Mutations in an antibody Fv modelled against ferrous iron transport protein A

The target was ferrous iron transport protein A from Lachnospiraceae, a small protein associated with bacterial iron uptake.

Target sequence: MDMTIPLSKTKEGSKSTVIKLCSKGVMRRRFQDIGITEGTRIECIKKSPLGDPCAYLIGGTLIAIRNDDAKDIIVKIGR

Starting Fv: VH: DVKLVESGGGLVKLGGSLKLSCAASGFTFSSYYMSWVRQTPEKRLELVAVINKDGSKTYYPDTVKGRFTISRDNAQNTLYLQMSSLKSEDTALYYCARGQRSSYLVAEYWGQGTTLTVSS VL: DVVMTQTPLSLPVSLGDQASISCRSSQSLFEILIGNDLHWYLQKPGQSPKLLIYKVSNRASGVPDRFSGSGSGTDFTLKISRVEAEDLGVYFCSQTSFLPPTFGGGTKLEIK

The two are predicted to dock like this:
């Protein structure tokens, strides 16, 4: 039984897989342009000292995403 | 009507301690990051401390780290700054600031400030 | 720390003139997906600072549309299309892309 949570709720060091992209409009297109789609693997690398934004490894690239935007990326933990 | 009122400033000797308070009203205090920003006699602005919504995470620049402690009481709608080991360069006007909801380091509202003077 | 350099230090203008204030950062403020976290504040004489522009070009609540911001990376500009007496004071740029957040040294807008 896989747990699904917003990407913003994942912990440092966790590896996850995108289940659903709930973003709309411009942000949805921007996520898709950088390779965030269903099945994309994302690792949470580092949270800033205040917990936002967080750095994620996506397709070999380190990308900072604010929690308010990352909450719309639904992932499952593991693997 | 967002309102931030700082208090507790005064004259303190080198190496002394002082606690500042900021009374907040007109908004849901616990929903916002809060910060202290100071303005030196030369009028330069410098972030002093930041605290998240529930007080679990804080940030300090190296200039004050280990000497200053930001805290909040969400039941009393009050922000605090405990200062110790005070130096002459800590002399400033200290502002309480409320962060923007999404851009939490952006000081959207500022109080009137309270003055700290550190004397030898 | 990221150093924010403002020019000019003092800007004398006549009422109704256009004013332009420059802010330069010691490193790029651009971050993919996040953008540039560059902001402007105005401190009128005897008052606390007030947020004017956030994230380069977004006017804060109640800020007239004669204020506009532009720029990216290391170079940013605040423009006032028609200066009014209420616009006088010291303008500060600020970056929040890096910790610690830092401020420019200020630009004093004053009437000739």
């Amino acid at each position: 039984m896989d747990m699904t949570i917003p990407l913003s709720k994942t912990k440092e060091g966790s590896k996850s897989t995108v289940i659903k992209l709930c973003s709309k409009g411009v942000m949805r297109r921007r996520f898709q342009d950088i390779g965030i789609t269903e099945g994309t693997r994302i690792e949470c690398i580092k949270k800033s000292p205040l917990g936002d934004p967080c750095a994620y490894l996506i397709g070999g690239t380190l990308i900072a995403i604010r929690n308010d935007d990352a909450k719309d990326i639904i992932v499952k933990i593991g693997r | 009507d967002v309102k931030l009122v700082e208090s507790g400033g005064g004259l303190v000797k080198l190496g002394g301690s002082l606690k500042l308070s900021c009374a907040a009203s007109g908004f849901t205090f616990s929903s916002y990051y809060m910060s202290w920003v100071r303005q030196t006699p030369e009028k330069r602005l410098e972030l002093v401390a930041v605290i998240n919504k529930d007080g679990s995470k804080t940030y300090y620049p190296d200039t004050v780290k280990g000497r200053f402690t930001i805290s909040r009481d969400n039941a009393q709608n009050t922000l605090y700054l405990q200062m110790s080991s005070l130096k002459s360069e800590d002399t400033a006007l200290y502002y309480c600031a409320r962060g923007q909801r999404s851009s939490y380091l952006v000081a959207e509202y500022w109080g009137q400030g309270t003055t700290l003077t550190v004397s030898s | 720390d990221v150093v924010m350099t403002q020019t000019p230090l003092s800007l004398p203008v006549s009422l109704g003139d256009q004013a332009s204030i420059s802010c330069r950062s010691s490193q790029s403020l651009f971050e993919i997906l996040i953008g540039n976290d560059l902001h402007w504040y105005l401190q009128k004489p005897g008052q606390s600072p007030k947020l004017l522009i956030y994230k380069v070009s977004n006017r804060a609540s109640g800020v007239p549309d004669r204020f506009s911001g532009s720029g990216s990376g290391t170079d940013f500009t605040l423009k006032i299309s028609r200066v009014e007496a209420e616009d006088l004071g010291v303008y500060f740029c600020s970056q929040t892309s890096f910790l610690p957040p830092t401020f420019g040294g200020g630009t004093k807008l004053e009437i000739k």

The site comprised a loop running from S48 to P53, strand residues I63 to I65, the following R66, and neighbouring helices. Heavy- and light-chain residues carry the prefixes H: and L: and are numbered sequentially along each chain; unprefixed residues belong to the target. Every structure and effect was derived from comparisons of computed interfaces, and none was measured.

The first step applied L:I32T and L:L33Y to the starting design, the initial running best. In CDR-L1, L:I32 grazed I34, I63 and A64, while L:L33 lay against R30, F31, I34, I63 and I65 and hydrogen-bonded to R30 through its backbone. The variant was judged likely to bind far less avidly than the running best. No reliable pose emerged. A bulky tyrosine and a polar threonine may have fitted this largely hydrophobic patch poorly.

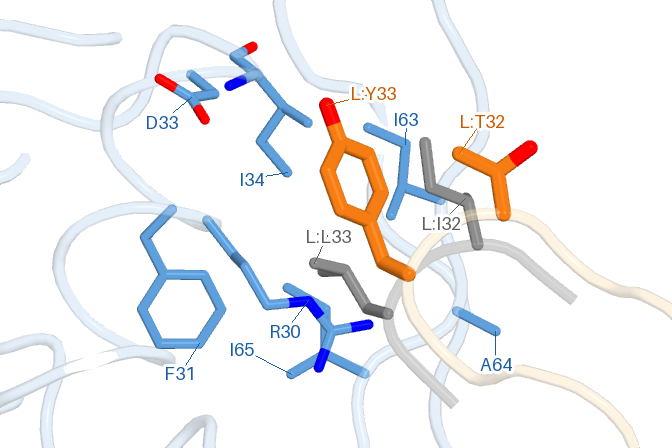
L:L33Y and L:I32T overlaid on the earlier pose near R30, F31, I34 and I63, with old side chains gray, new ones orange and target residues blue. In every panel, a dashed line is a polar contact in that particular model; some don't hold up in repeat predictions, and the text doesn't count them.

The next step combined H:Y104M, L:I34D and L:K55F. H:Y104, in CDR-H3, contacted L50 and D52 and hydrogen-bonded to the D52 backbone. L:I34 rested on P53, A64 and R66, and L:K55 lay near the like-charged R66. With the running best as the baseline, the mutations sharply lowered predicted affinity. The complex could not be modelled with confidence. Losing a hydrogen bond and putting a charge against P53 and A64 may have outweighed any relief from repulsion.

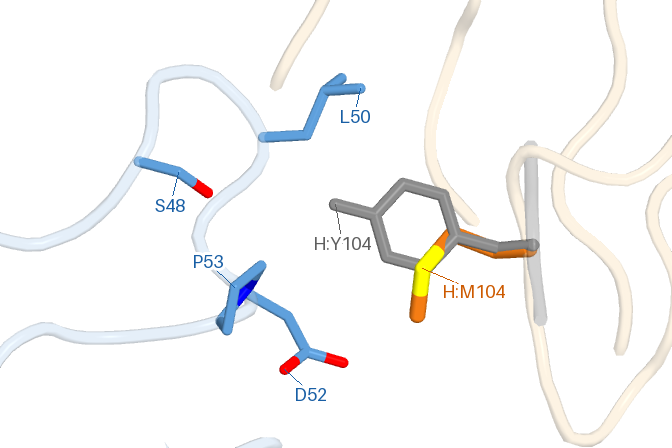
H:Y104M overlaid on the earlier pose beside L50, D52 and P53.

H:V50G and L:E31P followed, replacing a CDR-H2 valine that touched L50 and a CDR-L1 glutamate that touched A64. Predicted binding under this pair was severely impaired. No dependable pose was found. Glycine offers L50 no side chain, and proline could have distorted CDR-L1.

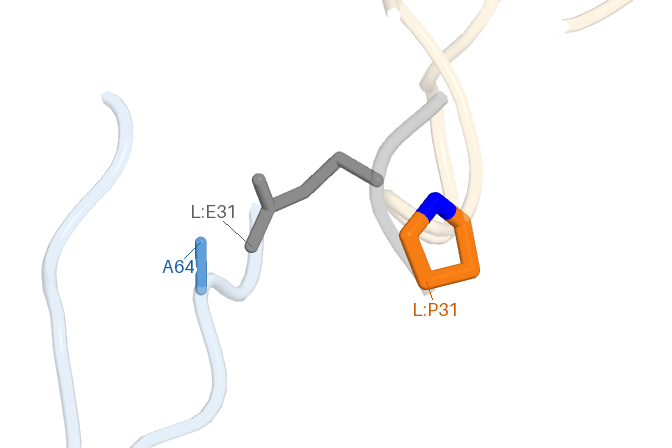
L:E31P overlaid on the earlier pose next to A64.

Another step paired H:V106I with L:E31N. H:V106 had no consistent target contact, whereas L:E31 leaned on A64. Computed binding by the variant trailed that of the running best by a wide margin. Its placement was uncertain, and the original contacts did little to explain so large an effect from such modest changes.

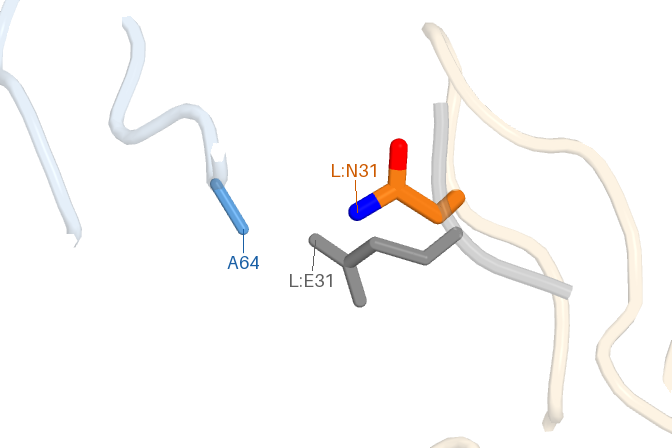
L:E31N next to A64.

L:I32P and L:L99W were then tried. L:I32 skirted the patch around I63, and L:L99, in CDR-L3, sat against P49. Relative to the running best, the pair greatly weakened the modelled association. Again there was no credible pose. Proline may have bent CDR-L1, or tryptophan may have crowded the target loop.

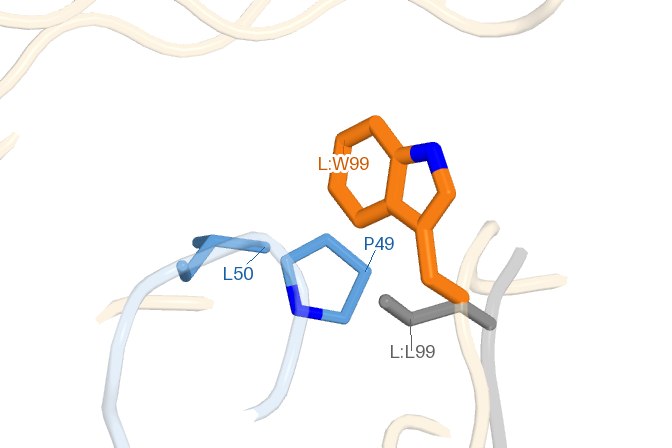
L:L99W beside P49 and L50.

The following step introduced H:V50S, H:K57R and H:S102R. H:V50 touched L50, H:K57 touched L50 and G51, and H:S102 made no lasting contact. Introducing the three was predicted to raise binding, and the variant became the running best. H:S50 and H:R57 kept their predecessors' contacts, H:Y59 gained one with P49, and H:R102 formed salt bridges with D68 and D69. A long, positive side chain reaching this acidic pair was the most plausible source of the gain, although it was not tested alone.

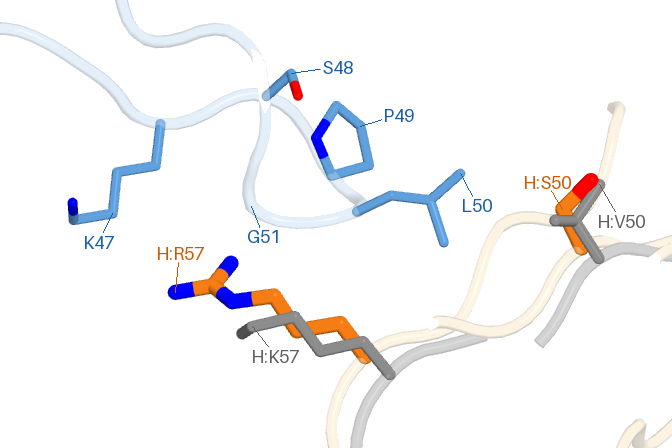
H:K57R and H:V50S beside P49, L50 and G51.

H:S50G and H:Y104K came next. H:S50 contacted L50, and H:Y104 lay along L50, D52 and P53 while bonding to the D52 backbone. The variant was expected to bind less avidly than the running best. Glycine only brushed L50, and lysine traded the tyrosine's contacts for a salt bridge with D52. The new charge pair apparently did not repay the packing lost at the two positions.

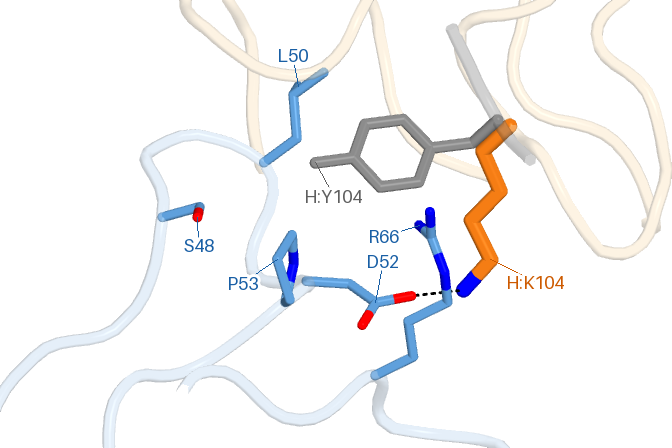
H:Y104K near L50, D52, P53 and R66.

CDR-L1 then received L:E31Q and L:L33I. The glutamate touched A64, and the leucine nestled among R30, F31, I34, I63 and I65. Against the running best, the pair raised predicted affinity, and both mutations were carried forward. L:Q31 made only faint contact with A64, while L:I33 retained the leucine's partners and added M27. The differently branched side chain may have filled the patch better, though removing the glutamate's charge could also have helped.

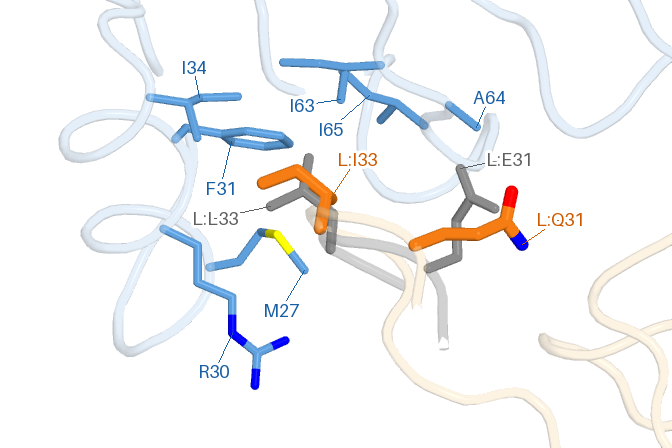
L:L33I and L:E31Q near M27, R30, F31, I34 and A64.

The next pair was H:Y59P and L:I32V. H:Y59 rested on P49 and L50, and L:I32 on I63. Modelled binding under these mutations was heavily impaired. Proline still touched P49 and L50, whereas valine left I63 and merely grazed I34 and A64. H:R57 gained contact with P49 and a hydrogen bond to the S48 backbone, and H:L105 reached L50. The contacts thus explained the loss poorly; backbone strain from proline was one possibility.

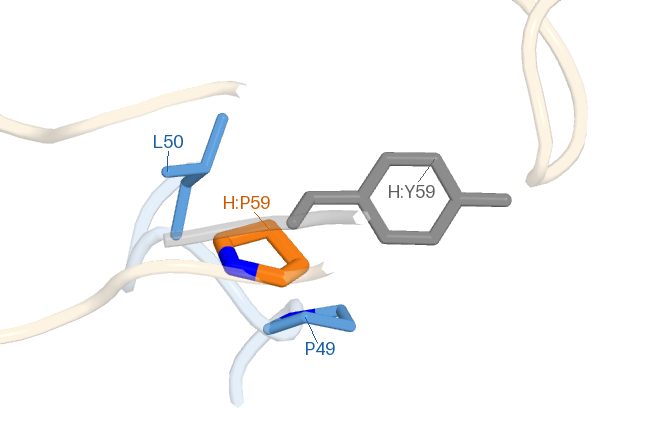
H:Y59P beside P49 and L50.

A further step combined H:R57W, H:Y104L and L:Q31R. H:R57 covered L50 and G51, H:Y104 held L50, D52 and P53, and L:Q31 scarcely met A64. Predicted binding by the variant fell far behind that of the running best. No trustworthy pose was obtained. Leucine could not reproduce the tyrosine's polar group, but the bulk of tryptophan or the added charge near the target's arginines might equally have been responsible.

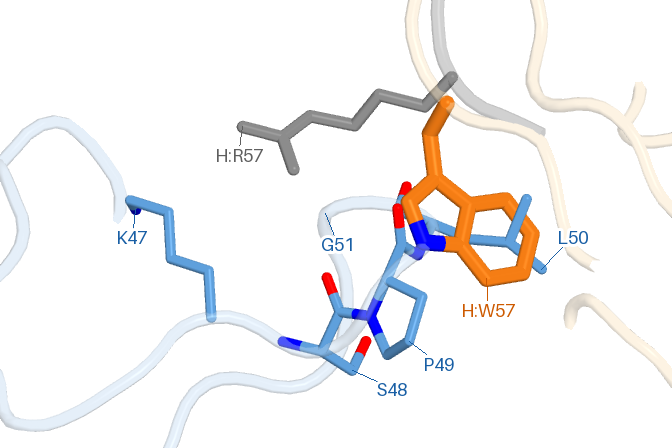
H:R57W overlaid on the earlier pose beside P49, L50 and G51.

H:Y104H was then paired with L:S97T. The tyrosine still spanned L50, D52 and P53, and L:S97 had no regular target contact. Relative to the running best, the pair strengthened the computed association and was retained. H:H104 lay against D52 and hydrogen-bonded to it, H:L105 now reached L50, and L:T97 made no stable contact. A compact polar ring probably suited the aspartate, although an indirect effect of the threonine could not be excluded.

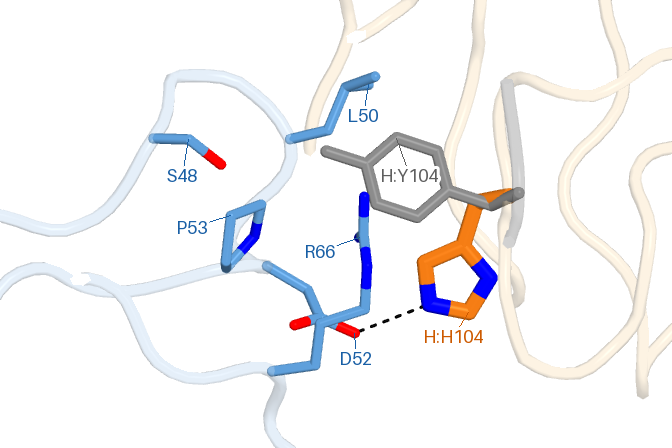
H:Y104H near L50, D52 and P53.

H:T58K, H:R102S and L:I33L followed. H:T58 lightly touched P49 and L50, H:R102 was salt-bridged to D68, and L:I33 now contacted M27, R30, F31 and I34. Introducing these mutations was expected to lower binding. Lysine remained peripheral, serine gave up D68 and only skimmed R66, and leucine exchanged M27 for I63 and I65, with L:I32 also meeting I63. The missing salt bridge and M27 contact were the likeliest causes.

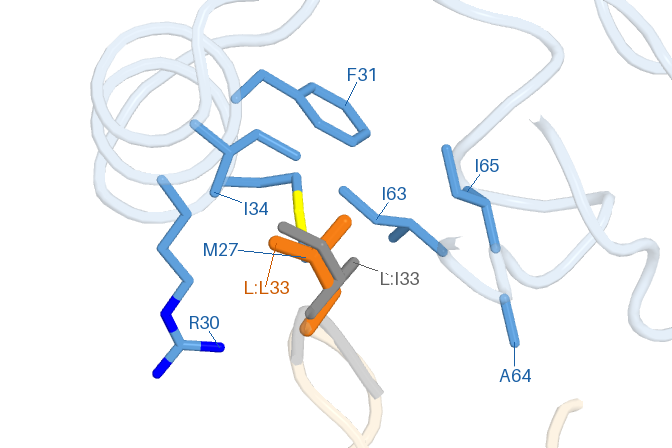
L:I33L near M27, R30, F31, I34, I63 and I65.

The next step made H:R57Y and H:T58K in CDR-H2, where the arginine touched L50 and G51 and the threonine lay at the edge of P49 and L50. The variant was predicted to bind less avidly than the running best. Tyrosine kept both contacts and added P49, while lysine stayed marginal. The contacts did not account for the decline.

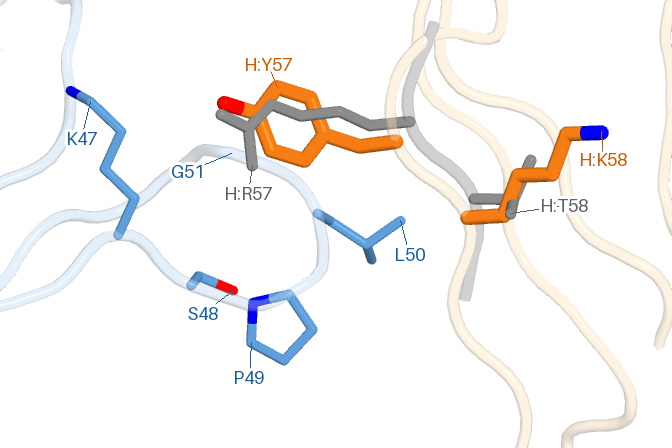
H:R57Y and H:T58K beside P49, L50 and G51.

H:R57K, H:R102S and L:I33L then restored three starting residues, replacing side chains that contacted L50 and G51, D68, and the helix from M27 to I34, respectively. With the running best as the baseline, they lowered modelled affinity. Lysine preserved the loop contacts, but serine again lost D68 and leucine again lost M27 while reaching I63 and I65. The repeated result suggested that at least one of H:R102 and L:I33 mattered.

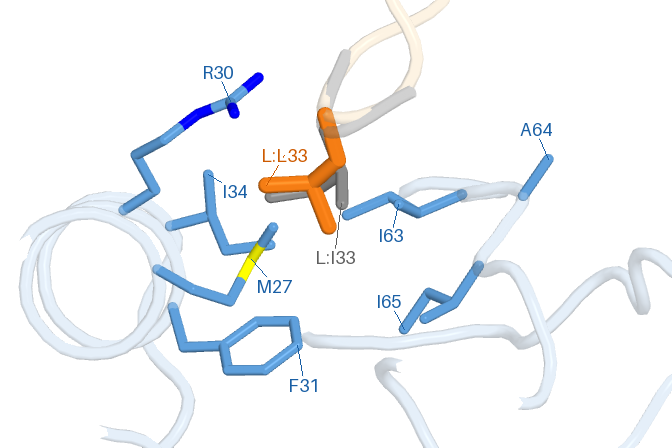
L:I33L among M27, R30, F31, I34, I63 and I65.

H:I51T and L:L99N altered an isoleucine that hardly touched L50 and a leucine seated against P49. Predicted binding under this pair was essentially preserved, and the running best stood. Threonine still grazed L50, and asparagine kept only a slight contact with P49. Close hydrophobic packing at this spot therefore seemed dispensable.

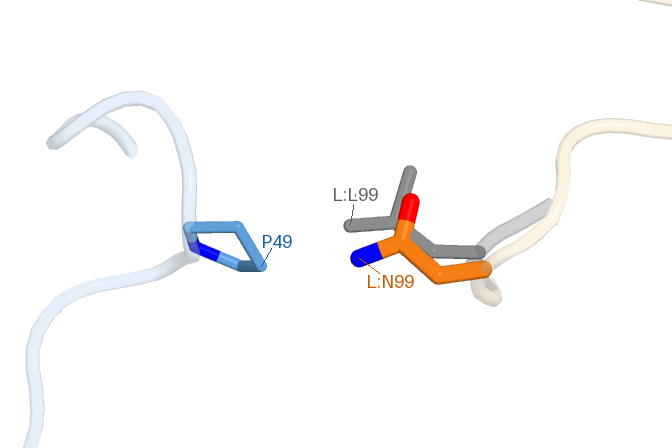
L:L99N next to P49.

The best design overall carried H:V50S, H:K57R, H:S102R, H:Y104H, L:E31Q, L:L33I and L:S97T. It was predicted to bind far better than the starting Fv, through a confidently modelled interface.

Final Fv: VH: DVKLVESGGGLVKLGGSLKLSCAASGFTFSSYYMSWVRQTPEKRLELVASINKDGSRTYYPDTVKGRFTISRDNAQNTLYLQMSSLKSEDTALYYCARGQRRSHLVAEYWGQGTTLTVSS VL: DVVMTQTPLSLPVSLGDQASISCRSSQSLFQIIIGNDLHWYLQKPGQSPKLLIYKVSNRASGVPDRFSGSGSGTDFTLKISRVEAEDLGVYFCSQTTFLPPTFGGGTKLEIK

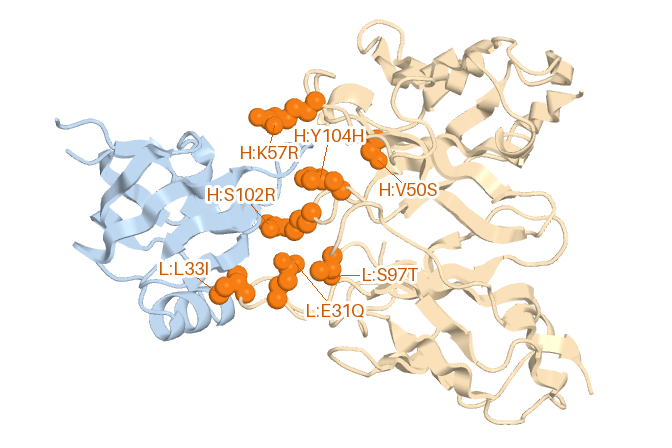
The whole final complex, with the target pale blue, the binder pale orange and side chains that differ from the start as orange spheres.

The predictions favored a binder that surrounded L50 with H:Y33, H:S50, H:R57, H:Y59 and H:L105, with H:Y33 also hydrogen-bonding to its backbone. They favored a hydrogen-bonding ring at H:104 facing D52, arginine at H:102 facing D68, and the acidic L:D37 paired with R66. Branched aliphatic side chains appeared to suit L:33, against M27, R30, F31 and I34, and L:34, against P53, A64 and R66.

Disfavored variants included those with proline at L:31, L:32 or H:59, glycine at H:50, large aromatics at L:33, L:99 or H:57, a side chain without a ring at H:104, or any tested replacement of L:I32. Because mutations were always made in groups, these preferences remained inferences about individual positions.